Nanobody side chains at the surface of a DUF4429 domain

The target is a bacterial DUF4429 domain-containing protein, and the sequence used may be a single domain of it. Its site combines a hydrophobic patch of helix and loop residues, rich in leucine and isoleucine, with nearby strands and several polar groups. All structures and effects on binding described here are computed predictions, not measurements.

Target sequence: MKDIPVKILKGIGATLEVYKDRIVIKRNLIAKLLEGFRGDKSMPLAKITSVQFQKANPLMSGYLQFSVSGGNESTGGIIDASKDENSILFSSDQNASAEEINSLVKSRI

Starting nanobody: QVQLQESGGGLVQAGGSLRLSCAASGRTSGITHMAWFRQTPGKEREFVAAIKLSSGSTLYADSVKGRLTISRGNAKNTVSLQMNVLKPDDTAVYYCAALVRILGFNQFMWGQGTQVTVSS

The two are predicted to dock like this:
Amino acid sequence: MKDIPVKILKGIGATLEVYKDRIVIKRNLIAKLLEGFRGDKSMPLAKITSVQFQKANPLMSGYLQFSVSGGNESTGGIIDASKDENSILFSSDQNASAEEINSLVKSRI
Amino acid sequence: QVQLQESGGGLVQAGGSLRLSCAASGRTSGITHMAWFRQTPGKEREFVAAIKLSSGSTLYADSVKGRLTISRGNAKNTVSLQMNVLKPDDTAVYYCAALVRILGFNQFMWGQGTQVTVSS
Repeated sequence: MKDIPVKILKGIGATLEVYKDRIVIKRNLIAKLLEGFRGDKSMPLAKITSVQFQKANPLMSGYLQFSVSGGNESTGGIIDASKDENSILFSSDQNASAEEINSLVKSRI
Repeated sequence: QVQLQESGGGLVQAGGSLRLSCAASGRTSGITHMAWFRQTPGKEREFVAAIKLSSGSTLYADSVKGRLTISRGNAKNTVSLQMNVLKPDDTAVYYCAALVRILGFNQFMWGQGTQVTVSS
């Protein structure tokens, strides 16, 4: 049986797909604008240590940001792009969908 | 805080042109890129175009290439979107966005939007 996502969030400049065992962030516009990593970012749920969730308002995007084992080992003085790659932005009309995903991922980590 | 103000929206017949403008004010020193997005009711906000303020380097959505042009304006932290050969499908609220590093990662700050309506 082909693996299909349990939840999808088509956010601002990227798409988040949530699977039974992992999440995937696809087509990350911000990474492209910053000339960073351009492939899909896959994060196994087993490696996710926390999720930061912030609701959007009309002036500022909301976000889901996933912390992974070893992903936050930035050294001093070096700009760490891992937070950009591990974040999905969304608009106010997507707050409810993002909140469902926050709860779902938090229940499995 | 950054404030973004769009202008130049309105009603235009298909095949016509409009020029949108956006000015950023307030704490603008951290803005690296400015962008245009658009949104129709019931759909996700769609990327249109972006420009890196320091270099003028641009990126466009495939759906708008050749018809819409983003450029830096005369004033600092001002951008415009020249919209040519407009189609009814271009009808949307157009949002100016500024890419700003906040809490250690890049996020978008938004204007209130300006309506563009293209009649057939």

Numbering is sequential along each chain, not by an antibody scheme. The starting binder engages the site with its CDR loops and framework. Its Phe108 and Trp110 lie against target Ile12 and form backbone hydrogen bonds with target Ser61 and Leu59, respectively. Each variant edits the running best, initially this design, and is compared with it.

The variant p.His33Tyr + p.Arg101Ile is predicted to weaken binding. In CDR1, tyrosine keeps histidine's hydrogen bond to the backbone of target Leu33 and also reaches target Leu34. In CDR3, isoleucine exchanges a salt bridge with target Asp84 for packing on target Ile78 and Ile79. The lost charge pair may contribute, but two other binder residues also lose contacts.

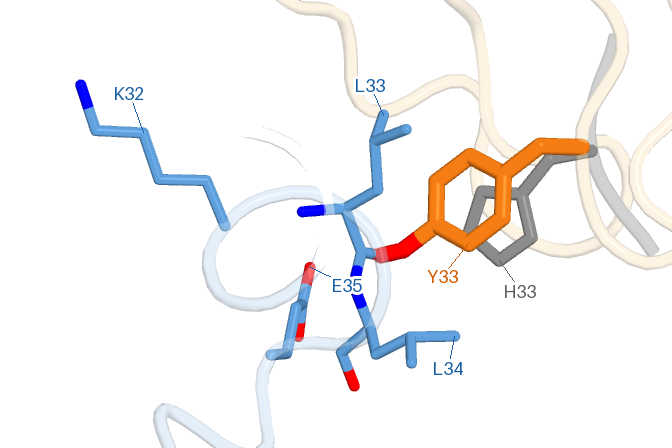
The p.His33Tyr edit, with the old side chain in gray, the new one in orange and target Lys32, Leu33, Leu34 and Glu35 in blue. Throughout, dashed lines are the polar contacts of just the one model drawn; only those that persist from model to model count as bonds in the text.

With p.Phe105Leu + p.Gln107Val, the nanobody is expected to be a stronger binder, and this becomes the running best. Both CDR3 side chains shrink. Leu105 keeps target Tyr63, Lys83 and Asp84 but gives up Gln65 and Ser87, while Val107 keeps target Met60 and leaves Tyr63. Binder Leu103 gains a backbone hydrogen bond to target Lys83, suggesting that compact nonpolar residues let the loop settle differently. The Arg101 salt bridge disappears here too, so it seems dispensable.

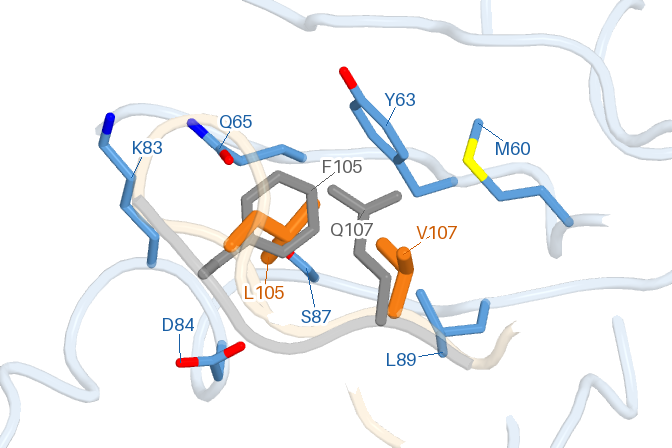
The p.Phe105Leu and p.Gln107Val edits with target Met60, Tyr63, Lys83 and Asp84.

The pair p.Ala50Val + p.Ile102Tyr is predicted to be beneficial and is carried forward in the new running best. Valine in CDR2 offers target Leu33 more nonpolar surface than alanine does. In CDR3, Ile102 only grazes target Met60, whereas the tyrosine ring rests against both Met60 and Tyr63. Either edit could account for the gain, which comes despite binder His33 losing its hold on target Leu33.

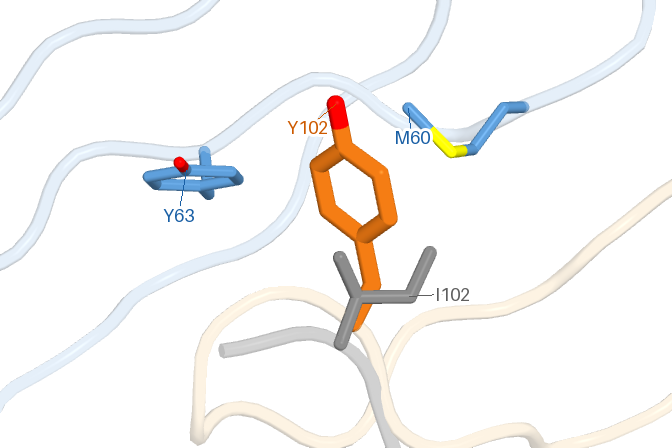
The p.Ile102Tyr edit beside target Met60 and Tyr63.

Introducing p.Leu99His + p.Phe108Thr is predicted to weaken binding severely, and no reliable complex emerges. In the running best, both CDR3 residues touch target Ile30, and Phe108 also covers target Ile12. More polar replacements probably match this hydrophobic patch poorly.

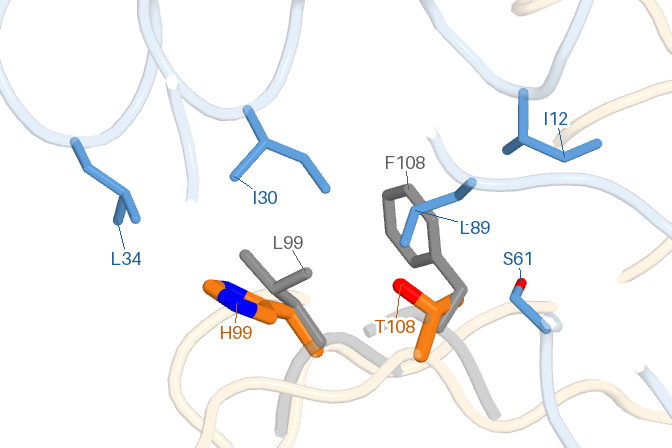
The p.Leu99His and p.Phe108Thr edits laid onto the earlier design's pose, near target Ile12, Ile30 and Leu34.

For p.Val50His + p.Asn106Ile, the predicted effect is strongly deleterious, with the binder's placement left uncertain. Histidine puts a polar ring where valine meets target Leu33. Asn106 in CDR3 touches target Leu34 and hydrogen-bonds to target Asp84 through both backbone and side chain, and isoleucine cannot supply the side-chain bond.

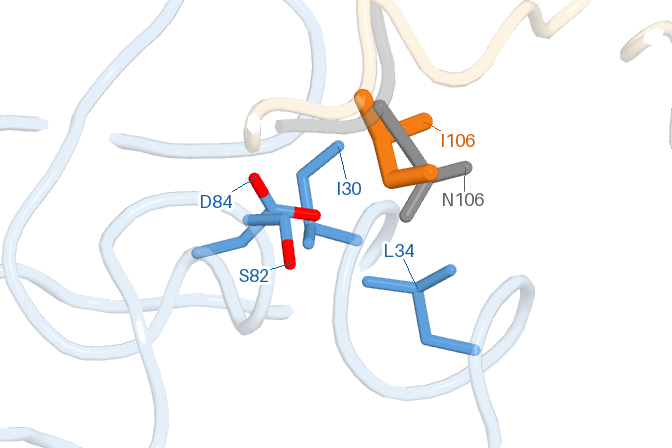
The p.Asn106Ile edit near target Leu34 and Asp84.

The edits p.Leu59Trp + p.Leu105Met give what is expected to be a weaker binder. In CDR2, the bulky tryptophan keeps target Lys32 but loses Leu33. Met105 retains target Tyr63 and Ser87 and reaches Gln65, but leaves Lys83 and Asp84. Both edits preserve hydrophobicity, so shape is the likelier problem.

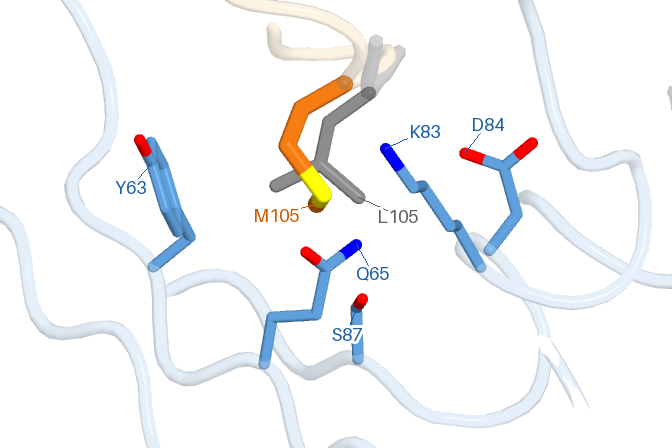
The p.Leu105Met edit among target Tyr63, Gln65, Lys83, Asp84 and Ser87.

Combining p.Leu105Gly + p.Phe108Asn is predicted to weaken binding greatly. Glycine removes the side chain lying between target Tyr63 and Asp84 and may loosen CDR3, while asparagine offers an amide to nonpolar target Ile12 and Ile30. No dependable structure is available to show new contacts.

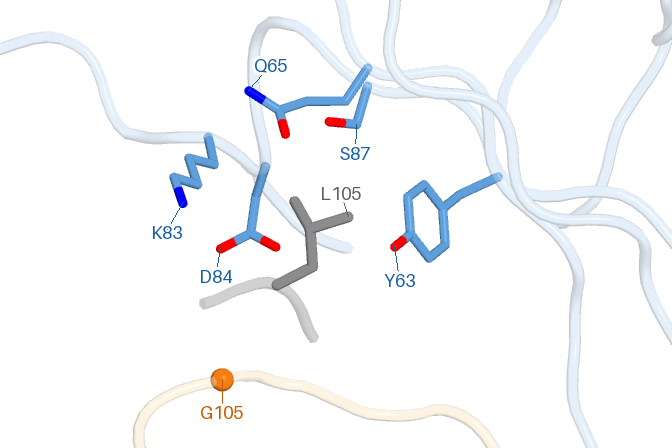
The p.Leu105Gly edit laid onto the earlier design's pose, with target Tyr63, Lys83, Asp84 and Ser87.

The variant p.Gly104Glu + p.Met109Ser is expected to be a much weaker binder, again without a trustworthy pose. Gly104 in CDR3 merely brushes target Lys83, whereas Met109 lies against target Leu59 and Met60. Serine probably leaves that nonpolar pair less covered, and glutamate may restrict the loop.

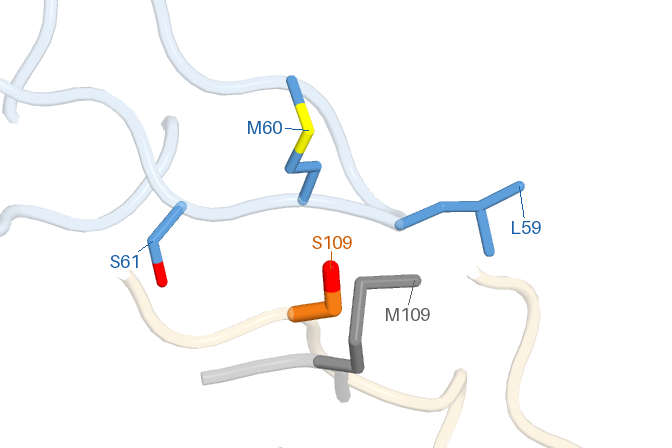
The p.Met109Ser edit beside target Leu59, Met60 and Ser61.

Making p.Val50Phe + p.Tyr102Thr is predicted to be highly deleterious. Phe50 still meets target Leu33, but Thr102 holds no lasting contact where tyrosine spans target Met60 and Tyr63. The missing ring is a plausible cause, although crowding at position 50 is also possible, since binder Leu59 loses target Lys32.

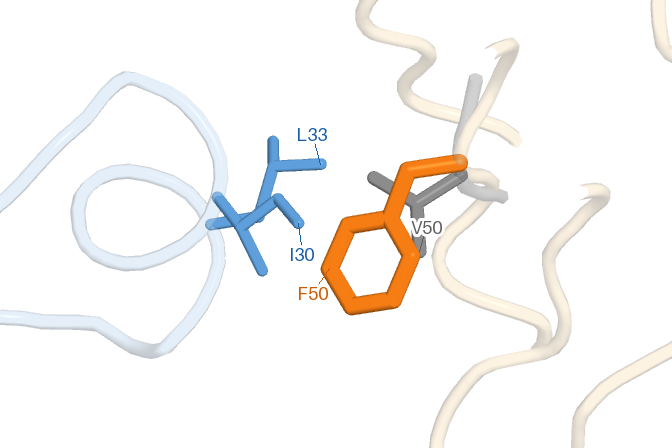
The p.Val50Phe edit next to target Ile30 and Leu33.

With p.Leu105Tyr + p.Phe108Val, predicted binding weakens sharply and the complex cannot be modelled with confidence. Valine is nonpolar but probably too short to bridge target Ile12 and Ile30. Tyrosine adds bulk near target Tyr63 and Asp84, though the starting design accommodates a ring there.

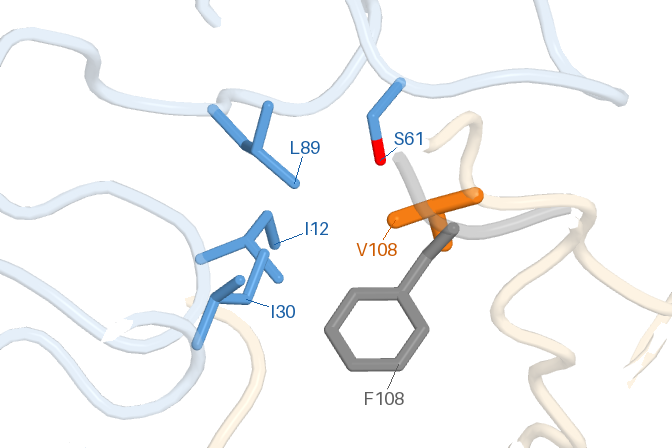
The p.Phe108Val edit laid onto the earlier design's pose, with target Ile12, Ile30 and Ser61.

The combination p.Leu99Ile + p.Gly104Glu is expected to bind far more weakly. Ile99 touches target Leu34 in place of Ile30. Glu104 forms a salt bridge with target Lys83, and binder Arg101 regains target Asp84, but binder Tyr102 slips off target Tyr63 and Asn106 packs less against Asp84. Exposed charge pairs apparently do not compensate for disturbed packing.

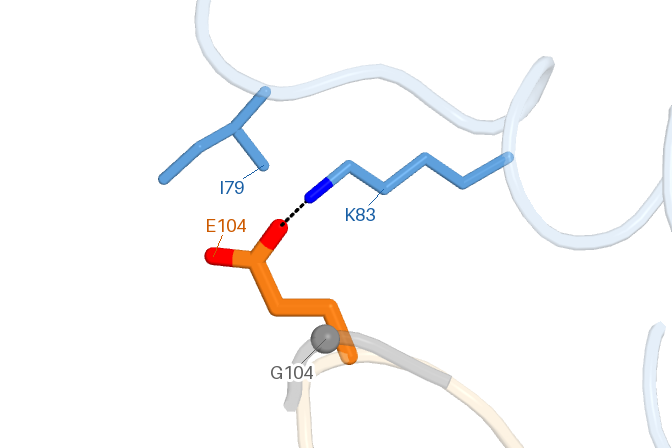
The p.Gly104Glu edit near target Ile79 and Lys83.

For p.Leu99Asn + p.Val107Thr, a large weakening of binding is predicted. Asn99 abandons target Ile30 and finds no stable partner, while Thr107 moves from target Met60 to Leu89. Binder Arg45 and Tyr102 also lose target Ile12 and Tyr63, respectively, suggesting that the added polarity shifts the whole interface.

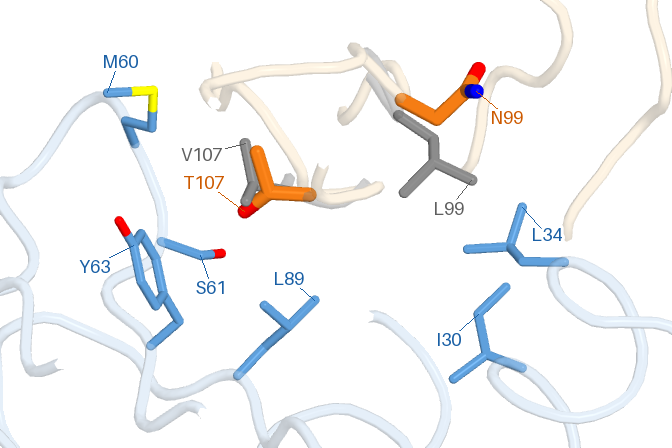
The p.Leu99Asn and p.Val107Thr edits with target Ile30, Met60 and Leu89.

The pair p.Leu59Pro + p.Tyr102Phe is predicted to be strongly deleterious. Pro59 keeps target Leu33 but loses Lys32, and Phe102 keeps target Met60 but loses Tyr63. Proline may distort the CDR2 backbone, so the result cannot be assigned to the missing tyrosine hydroxyl.

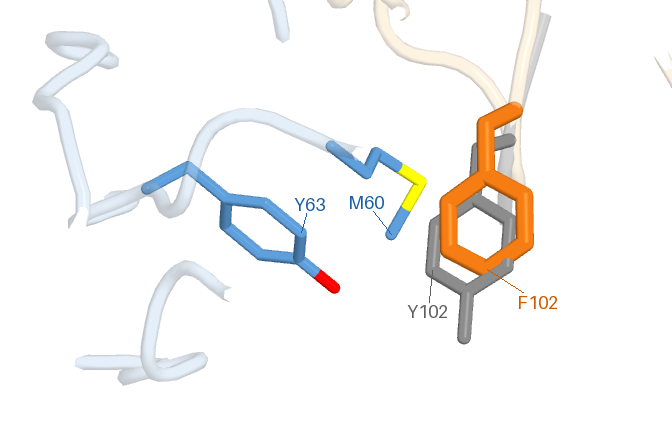
The p.Tyr102Phe edit against target Met60 and Tyr63.

A nanobody carrying p.Tyr102Asn + p.Phe108Val is expected to be a far weaker binder and has no credible docked structure. Two rings are removed together, one from target Met60 and Tyr63 and the other from target Ile12 and Ile30, probably sacrificing much buried surface.

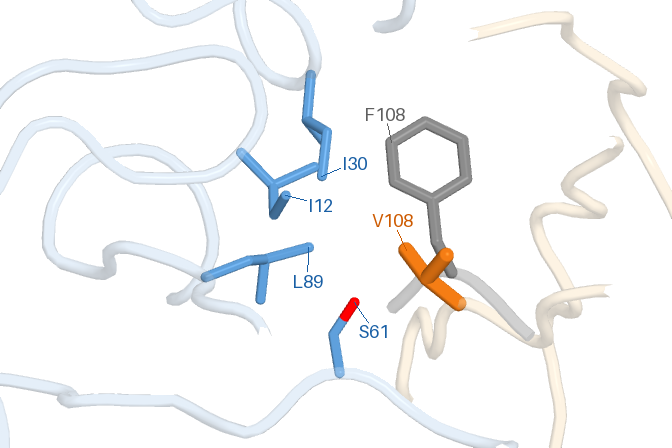
The p.Phe108Val edit laid onto the earlier design's pose, near target Ile12, Ile30 and Leu89.

Applying p.Val107Gln + p.Met109Tyr is predicted to weaken binding drastically, leaving the pose unresolved. Both original residues touch target Met60. Because the starting design tolerates Gln107, suspicion falls more on a rigid ring replacing flexible methionine beside target Leu59, though neither edit is isolated.

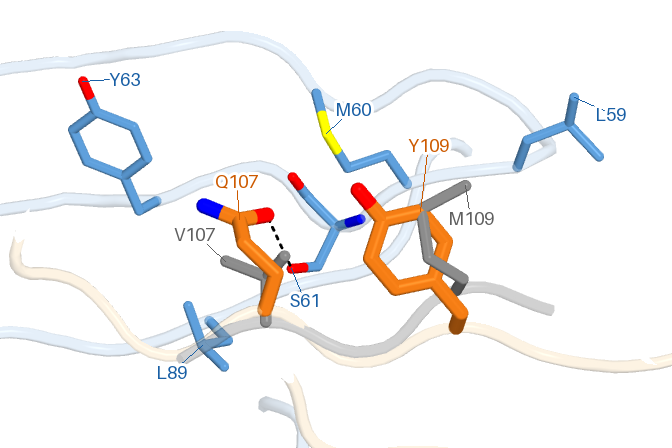
The p.Val107Gln and p.Met109Tyr edits around target Leu59, Met60 and Tyr63.

The variant p.Tyr102Asn + p.Phe108Leu is predicted to be severely deleterious, with no convincing complex. Leucine preserves more nonpolar bulk than valine for target Ile12 and Ile30, yet does not rescue a design that also lacks the ring facing target Met60 and Tyr63.

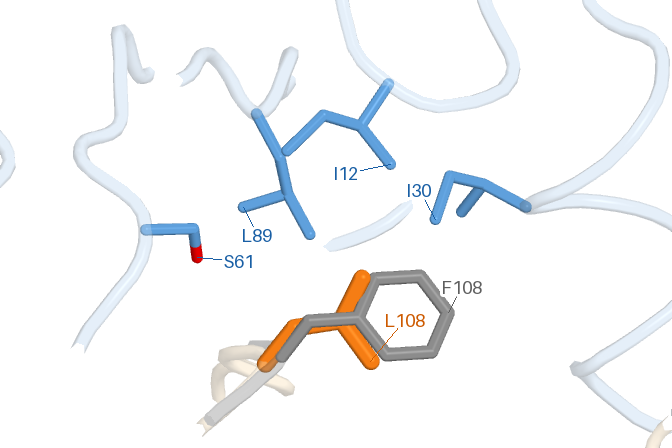
The p.Phe108Leu edit with target Ile12, Ile30, Ser61 and Leu89.

The overall best design carries p.Ala50Val + p.Ile102Tyr + p.Phe105Leu + p.Gln107Val. Its interface is confidently modelled, and it is predicted to bind more strongly than the starting nanobody.

Final nanobody: QVQLQESGGGLVQAGGSLRLSCAASGRTSGITHMAWFRQTPGKEREFVAVIKLSSGSTLYADSVKGRLTISRGNAKNTVSLQMNVLKPDDTAVYYCAALVRYLGLNVFMWGQGTQVTVSS

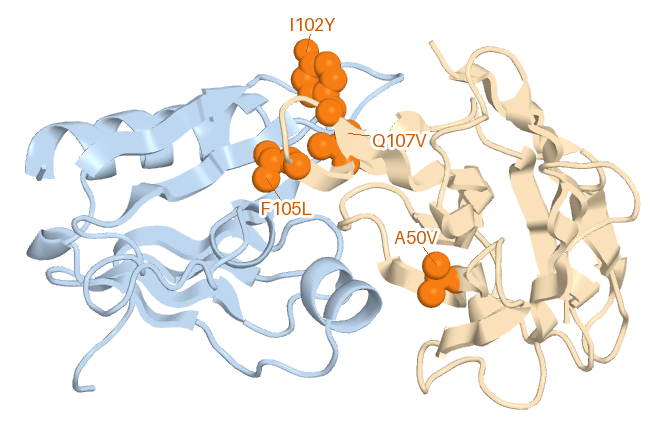
The final complex, with the target in pale blue, the binder in pale orange and side chains that differ from the start as orange spheres.

Since all edits come in pairs, the preferences at individual positions remain inferences. The predictions favor a binder that covers target Ile12 and Ile30 with Phe108, supported by Leu99 and the unedited framework Trp110, and keeps the backbone hydrogen bonds to target Leu59 and Ser61. Around target Met60 and Tyr63, they favor an aromatic Tyr102, compact nonpolar Leu105 and Val107, and a flexible Met109. Binder Asn106 supplies a polar partner for target Asp84, Gly104 is best left in place, and modest aliphatic side chains at binder positions 50 and 59 suit target Leu33. The predictions disfavor replacing Phe108, putting small or polar residues on the hydrophobic patch, adding bulky rings to CDR2, and trading close packing for surface salt bridges.